# Substitutions in a nanobody directed at a DUF3247 family protein

The starting design was a nanobody (VHH) modelled against a helix of its target, a DUF3247 family protein, with its loops reaching onto the neighbouring surface. All structures and binding outcomes described here came from structure prediction, and none was measured.

Target sequence: MPKYAPHVYTEQAQIATLEHWVKLLDGQERVRIELDDGSMIAGTVAVRPTIQTYRDEQEREGSNGQLRIDHLDASQEPQWIWMDRIVAVHPMPLGAPQVMP

Starting design: EVQLLESGGGEVQPGGSLRLSCAASGFTFSLSDMSWYRQAPGKQREWVSIILRDGTALYAESVKGRFTISRDNAKNTLYLQMSSLRAEDTAVYYCARFTLPGSGYDPRRLRTYWGQGTLVTVKP

Predicted structure:
Amino acid sequence: MPKYAPHVYTEQAQIATLEHWVKLLDGQERVRIELDDGSMIAGTVAVRPTIQTYRDEQEREGSNGQLRIDHLDASQEPQWIWMDRIVAVHPMPLGAPQVMP
Amino acid sequence: EVQLLESGGGEVQPGGSLRLSCAASGFTFSLSDMSWYRQAPGKQREWVSIILRDGTALYAESVKGRFTISRDNAKNTLYLQMSSLRAEDTAVYYCARFTLPGSGYDPRRLRTYWGQGTLVTVKP
């Protein structure tokens, strides 16, 4: 069964950027992630994201990935983010603020 | 109203160096990922390098170790320092404003963000 994403990417610059995010997130440390709408998400990365082949709604093939963010407050549901929305990844050092709304 | 103006191209001997500049206006430069592309006569456009808004630089394998991308957010200027130039680096070089298109991506808009380019010729 084909996997579907809202957007898919074939250009080398786009794929290199997505792969760069995978490397930064592969520490399973606390991170603060800036998204393309100006919002920030803080949490932990328990599952290493992967870049995979998807189809968009026009059946075009290309790359994207999904990232799961677990909130520091365990009572909150995890968030799933399409990785093409990521504009910055900031590792959170020891003693950083615990929650960003 | 987005404007990108490349400069700094010219003729250079093999092994030589050049520094390209791209003056940017019409958008918030410091919040944008910026890239260089090149196109040799009769060939498809080729990605060269990208610098992300956090300063991270990524390179195509063909230029890694020889080219350095940088940015000056105070001057809204993107740079490409090219060294150890080879004949295969001869091309028109274009800068591009580049964002992953999770918020309204239109592939045709990438083409509207490069101008005339700047010609780099590596002579024998």

Residues were numbered sequentially along each chain, without an antibody numbering scheme. In the nanobody framework, Arg45 formed a salt bridge with target Glu11, and Trp47 lay against target Gln12, Ala13 and Ala16. In CDR2, Leu52, Thr56 and Leu58 together covered target Ala16, Thr17, His20 and Trp21, while Arg53 met target Val87. In CDR3, Phe98 and Leu100 rested on the helix around target Gln14, Pro101 met target Tyr9, and the Ser103 backbone hydrogen-bonded to target Asp36.

## Round 1: Phe98 to Leu, Ser103 to His

In the prediction, these substitutions appeared to have little effect on binding, and neither was kept. Phe98 had packed against target Ala13 and Gln14, whereas the smaller leucine only grazed target Glu11 and Ala13. His103 lost the backbone hydrogen bond to target Asp36. Neither original contact therefore seemed essential.

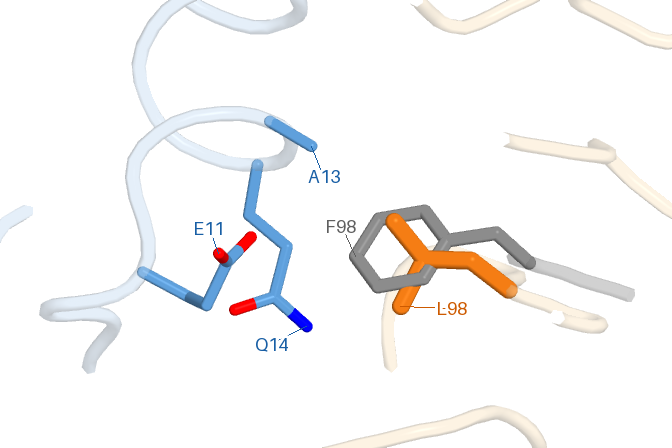
Phe98 to Leu beside target Glu11, Ala13 and Gln14, with the old side chain gray, the new one orange and target residues blue. Here and below, any dashes link polar atoms that lie close in one sampled model; the text counts only contacts that most of the models share.

## Round 2: Arg53 to Tyr, Leu58 to Asn, Tyr105 to Phe

All told, this variant was predicted to bind far more weakly, and it was discarded. It could not be placed reliably on the target. Leu58 had covered target Ala16 and His20, packing that polar asparagine may have supplied poorly, although replacing Arg53 beside target Val87 could equally have mattered.

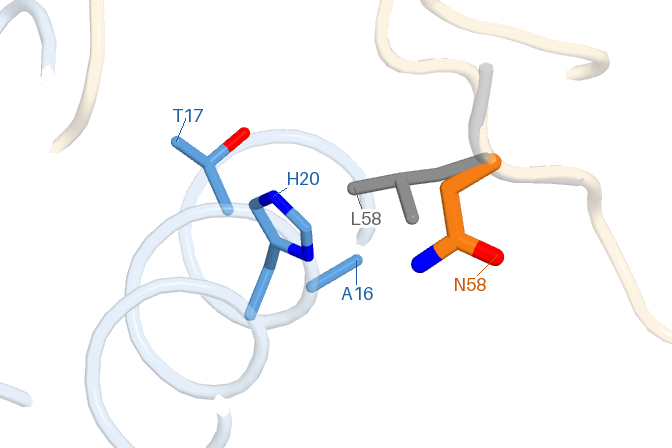
Leu58 to Asn, overlaid on the earlier pose, with target Ala16, Thr17 and His20.

## Round 3: Leu52 to Ile, Arg53 to Tyr, Pro101 to Lys

Swapped into the working design, these changes severely impaired predicted binding and were dropped. The original residues had all packed on the target: Leu52 on its Thr17 and Trp21, Arg53 on its Val87, and Pro101 on its Tyr9. No dependable complex emerged, and their contributions could not be separated.

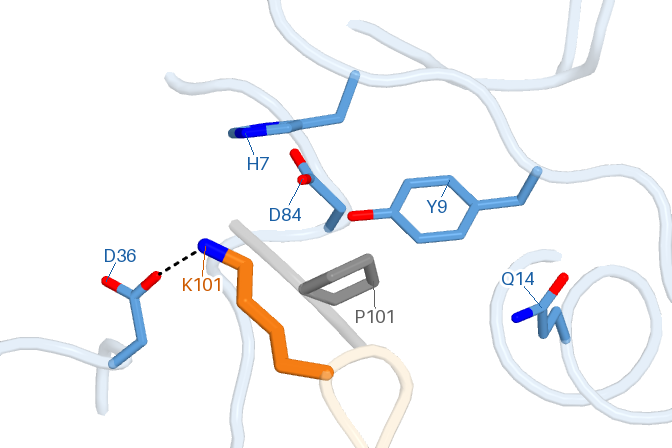
Pro101 to Lys with target Tyr9, Asp36 and Asp84.

## Round 4: Ile50 to Arg, Leu52 to Tyr, Pro101 to Gln

This combination seemed to diminish modelled affinity greatly and was rejected. Ile50 had lightly touched target Ala13 and Thr17, near Leu52. A charged arginine and a bulky tyrosine may have crowded this part of the helix, though the variant's placement was too uncertain to confirm it.

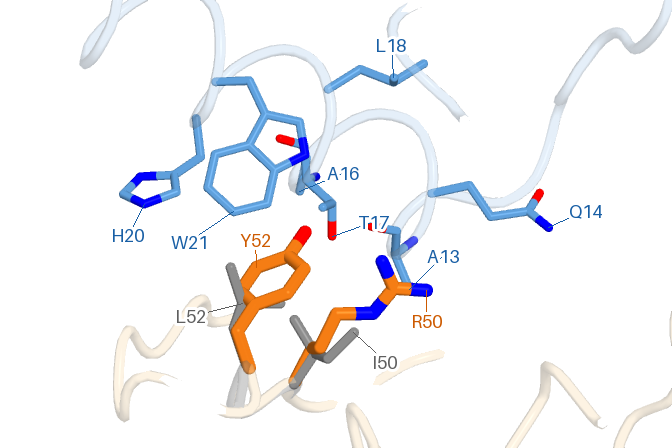
Leu52 to Tyr and Ile50 to Arg, overlaid on the earlier pose, with target Ala13, Thr17 and Trp21.

## Round 5: Phe98 to Glu, Tyr105 to Gly, Arg111 to Tyr

These substitutions appeared to impair computed binding severely, leaving no credible complex, and were set aside. Only Phe98 had made steady contact, with target Ala13 and Gln14. Since leucine had been tolerated there, glutamate's charge near target Glu11 was a likelier problem than the missing ring.

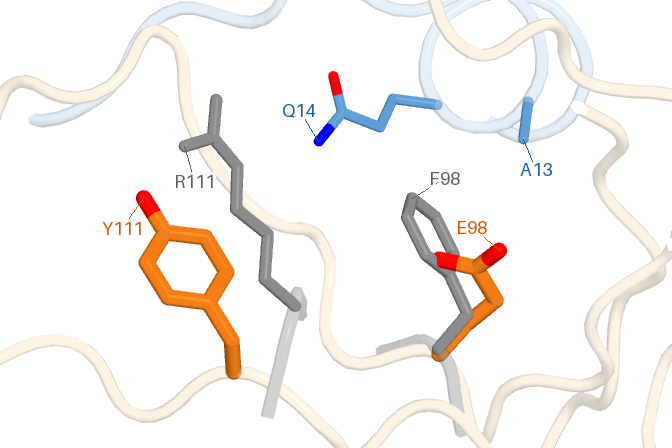
Phe98 to Glu and Arg111 to Tyr with target Ala13 and Gln14.

## Round 6: Arg53 to Tyr, Phe98 to Glu, Gly102 to Glu

Overall, the variant was expected to bind far more weakly and was not kept. Its position was unresolved. Gly102 had skimmed target Asp36 and Asp84, which might repel a glutamate, but both accompanying substitutions had already featured in much weaker designs.

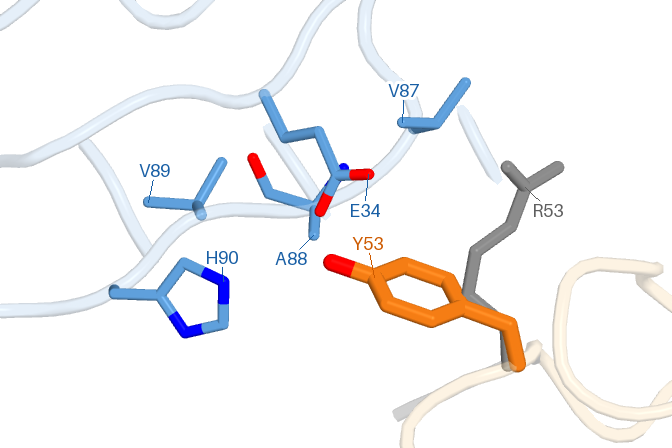
Arg53 to Tyr, overlaid on the earlier pose, with target Val87 and Ala88.

## Round 7: Arg53 to Tyr, Gly102 to Tyr

Introduced into the working design, the two tyrosines impaired predicted binding and were discarded. Their contacts could not be assigned. Every variant carrying Tyr53 had fared worse, suggesting that arginine's flexible chain suited target Val87 better than a rigid ring, although that substitution was never tested alone.

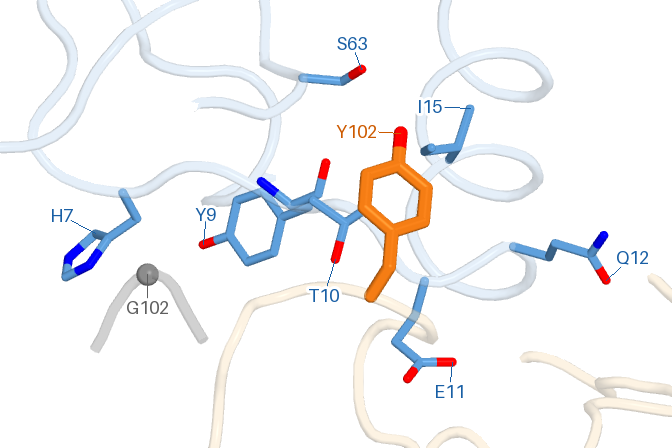
Gly102 to Tyr, overlaid on the earlier pose, with target His7, Tyr9 and Glu11.

## Round 8: Leu58 to His, Pro101 to Leu, Tyr105 to Gln

This set seemed to diminish computed affinity sharply and was dropped, having yielded no trustworthy arrangement. It replaced the leucine against target Ala16 and His20 and the proline against target Tyr9. Because proline restricts the backbone, its removal may also have loosened CDR3.

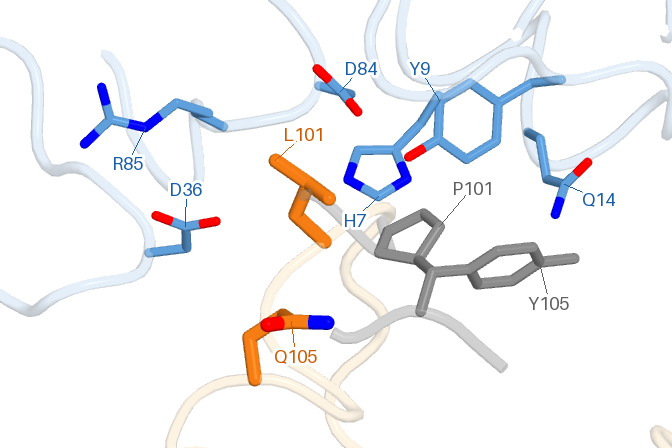
Pro101 to Leu and Tyr105 to Gln with target Tyr9, Asp36 and Asp84.

## Round 9: Leu58 to Met, Tyr105 to His

The pair appeared to impair modelled binding severely and was rejected. No reliable pose remained, although methionine preserved hydrophobicity. Leucine's branched shape may have mattered against target Ala16 and His20, or the change at binder position 105, which had lacked steady contact, may have acted indirectly.

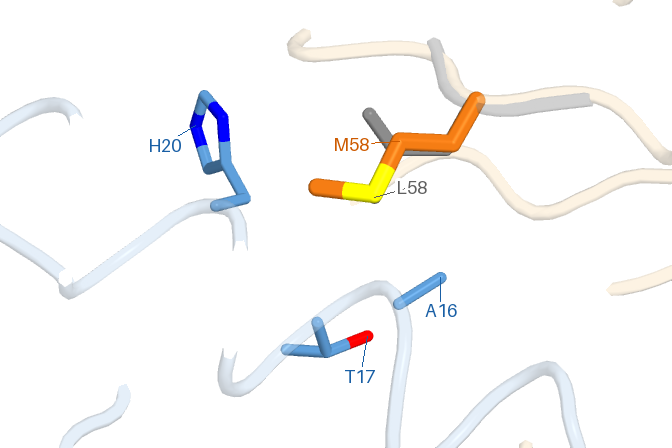
Leu58 to Met, overlaid on the earlier pose, with target Ala16, Thr17 and His20.

## Round 10: Gly102 to His, Ser103 to His

All told, the double histidine variant was predicted to bind about as well, and the working design stood. His102 brushed target Asp36, while the backbone hydrogen bond from position 103 and the packing of Pro101 on target Tyr9 both disappeared. These loop contacts apparently contributed little at this stage.

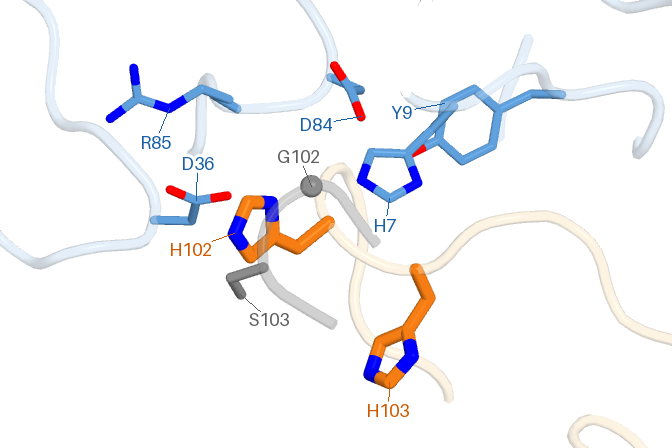
Gly102 to His and Ser103 to His with target Tyr9, Asp36 and Asp84.

## Round 11: Leu58 to Tyr, Pro101 to Leu

Placed in the working design, these changes impaired predicted binding and were not retained. The binding mode was uncertain. Tyrosine may have fitted poorly against target Ala16 and His20. Given round 10, any cost of replacing Pro101 perhaps lay in loop shape more than in its contact with target Tyr9.

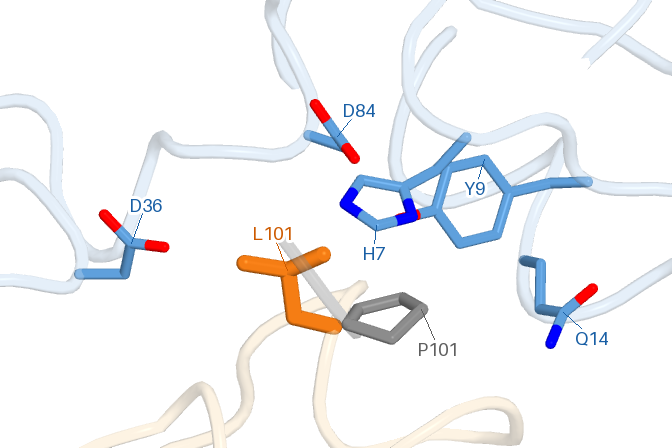
Pro101 to Leu with target Tyr9, Asp36 and Asp84.

## Round 12: Ile50 to Tyr, Tyr105 to Leu

These substitutions seemed to diminish expected affinity greatly and were discarded. The variant found no convincing position. Ile50 had only grazed target Ala13 and Thr17, but light contact need not mean spare room, and tyrosine, like arginine earlier, may have been too large.

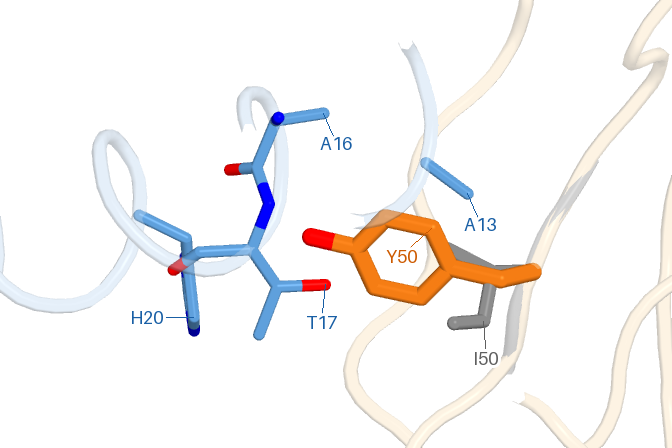
Ile50 to Tyr, overlaid on the earlier pose, with target Ala13 and Thr17.

## Round 13: Arg53 to His, Leu100 to Tyr

This pair appeared to impair computed binding and was set aside, its contacts undetermined. Histidine may have lacked the reach of Arg53 toward target Val87, or tyrosine may have been too bulky where Leu100 had met target Gln14 and Thr17.

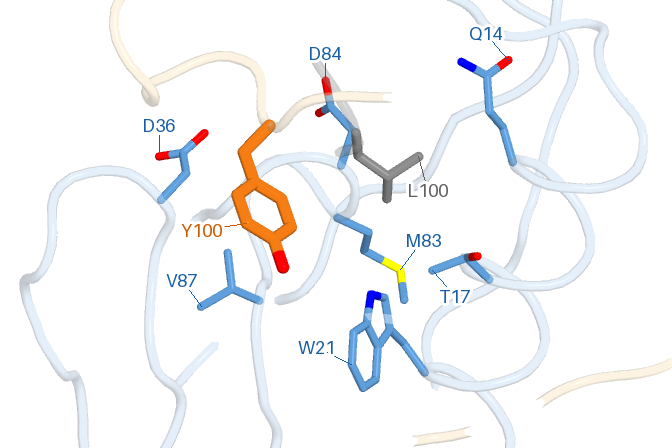
Leu100 to Tyr with target Gln14, Thr17 and Trp21.

## Round 14: Asp33 to Tyr, Tyr105 to Gly

Overall, this variant was predicted to bind far more strongly, and it became the working design. Asp33, in CDR1, had made no steady contact. Tyr33 packed against target Thr17 and hydrogen-bonded to the backbone of target Ile86, its ring and hydroxyl suited to bridging helix and loop. In the framework, Tyr37 gained packing on target Ala13 and a hydrogen bond to its backbone, while the Trp47 backbone bonded to target Gln12.

These contacts pointed to Tyr33 as the likelier cause. Gly105, like its predecessor, made no steady contact, but it may have helped through loop flexibility.

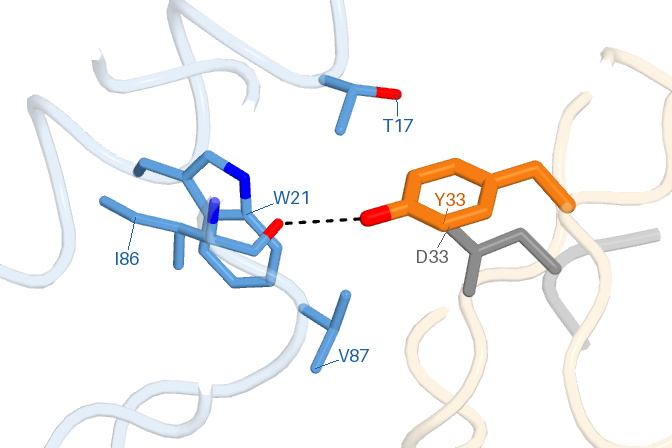
Asp33 to Tyr with target Thr17, Trp21, Ile86 and Val87.

## Round 15: Leu52 to Ile, Ser103 to Gly

Swapped into the working design, these changes impaired modelled binding and were dropped. Ile52 retained leucine's contacts with target Thr17 and Trp21, and Gly103 brushed target Asp36, which Ser103 had ceased to hold steadily. The contacts did not explain the decline.

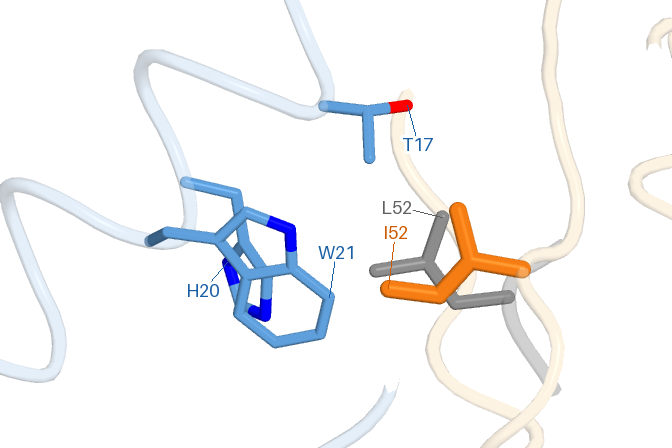
Leu52 to Ile with target Thr17, His20 and Trp21.

## Round 16: Tyr33 to Asp, Ala57 to Thr, Pro107 to Ser

This combination seemed to diminish predicted affinity sharply and was rejected, with no dependable pose remaining. Of the replaced residues, only Tyr33 had steadily engaged the target, at its Thr17 and Ile86. The result supported the tyrosine's importance without isolating it.

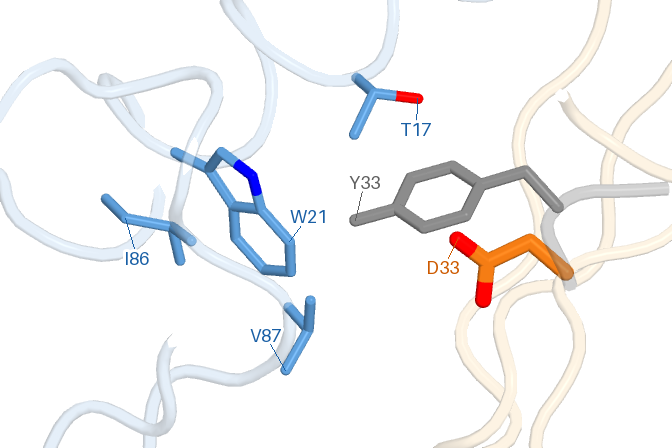
Tyr33 to Asp with target Thr17, Trp21, Ile86 and Val87.

## Round 17: Ala57 to Thr, Phe98 to Pro, Thr99 to Gly

These substitutions appeared to improve computed binding, and all were carried forward. Phe98 had by then packed on target Glu11, Ala13 and Gln14, whereas Pro98 only skimmed the latter two. However, Gly99 formed a backbone hydrogen bond to target Gln14, where Thr99 had made no steady contact. Binder Leu100 gained packing on target Thr17, and Thr112 packed against and hydrogen-bonded to target Glu11, which lost a bond to binder Tyr37. Rigid proline beside flexible glycine may have reshaped CDR3 to follow the helix. Position 57 remained without steady contact.

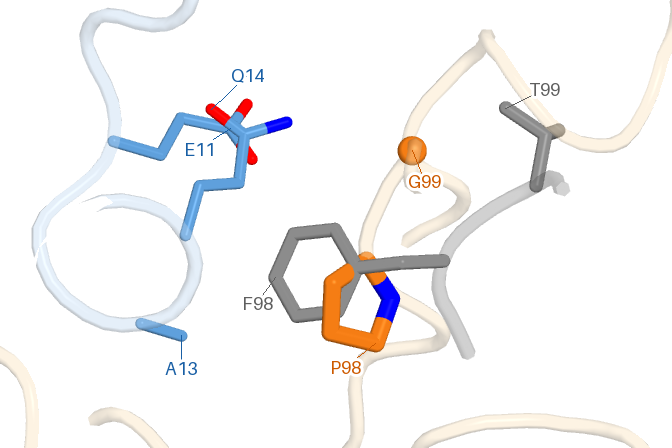
Phe98 to Pro and Thr99 to Gly with target Glu11, Ala13 and Gln14.

## Round 18: Arg108 to Glu, Arg109 to Asp

All told, the charge-reversed variant was predicted to bind more strongly, and it became the working design. Neither CDR3 position touched the target steadily before or after, so contacts offered no explanation. An indirect effect on loop conformation was possible.

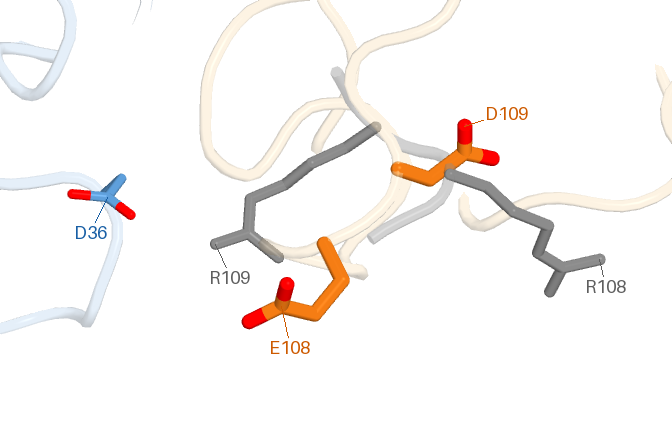
Arg108 to Glu and Arg109 to Asp with target Asp36.

## Round 19: Arg53 to Leu, Asp54 to Met, Pro101 to Lys

Introduced into the working design, these changes severely impaired predicted binding and were discarded. The variant could not be positioned reliably. Arg53 had rested on target Val87, Asp54 had grazed target Trp21, Val87 and Ala88, and Pro101 had packed against target Tyr9, Asp36 and Asp84. Lysine might have complemented those aspartates, yet both variants containing it fared badly, perhaps because proline's shape mattered more than charge.

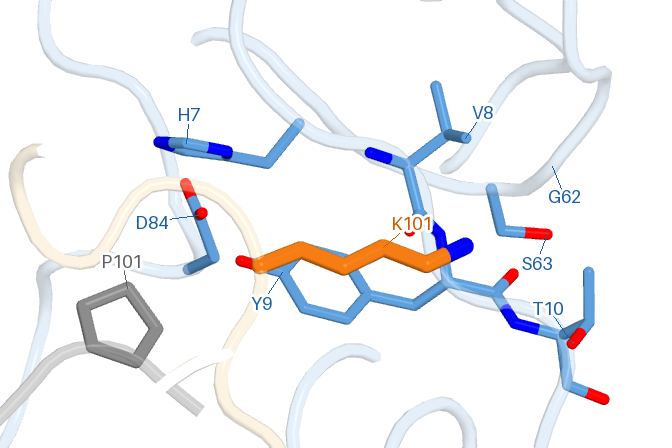
Pro101 to Lys, overlaid on the earlier pose, with target His7, Tyr9 and Asp84.

## The final design and the target's preferences

The best design came from round 18 and was predicted to bind far more strongly than the start, with a confidently modelled interface. It carried Asp33 to Tyr, Ala57 to Thr, Phe98 to Pro, Thr99 to Gly, Tyr105 to Gly, Arg108 to Glu and Arg109 to Asp.

Final design: EVQLLESGGGEVQPGGSLRLSCAASGFTFSLSYMSWYRQAPGKQREWVSIILRDGTTLYAESVKGRFTISRDNAKNTLYLQMSSLRAEDTAVYYCARPGLPGSGGDPEDLRTYWGQGTLVTVKP

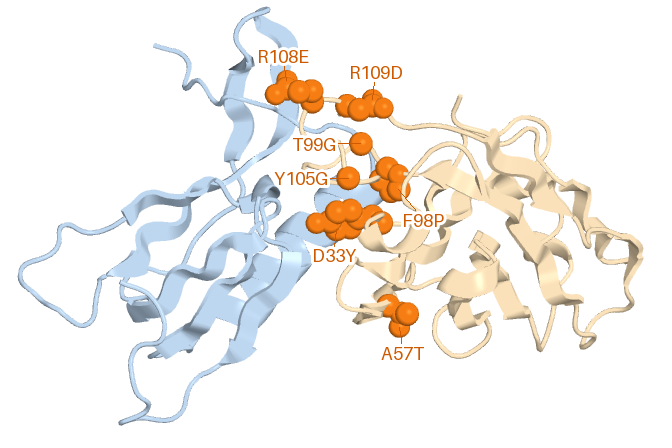
The final complex, with the target pale blue, the binder pale orange and side chains differing from the start as orange spheres.

The predictions favored a binder that covered the target helix from Gln12 to Trp21 and anchored itself through hydrogen bonds involving backbone atoms. Aromatic residues at binder positions 33, 37 and 47 supplied both packing and such bonds. Aliphatic Ile50, Leu52, Leu58 and Leu100, with the small Thr56, lined the helix, and the long Arg53 reached target Val87. In CDR3, the favored arrangement combined Pro98 and Gly99 near target Gln14, Pro101 against target Tyr9, Asp36 and Asp84, Leu110 on target His7, and a hydrogen-bonding Thr112 at target Glu11. An acidic pair was preferred at binder positions 108 and 109.

Because substitutions always came in groups, the cautions remained inferences. The predictions disfavored binders with larger residues at 50 or 100, glutamate at 98, or replacements for Tyr33, Leu52, Arg53, Leu58 or Pro101, even ones as conservative as isoleucine at 52 or methionine at 58.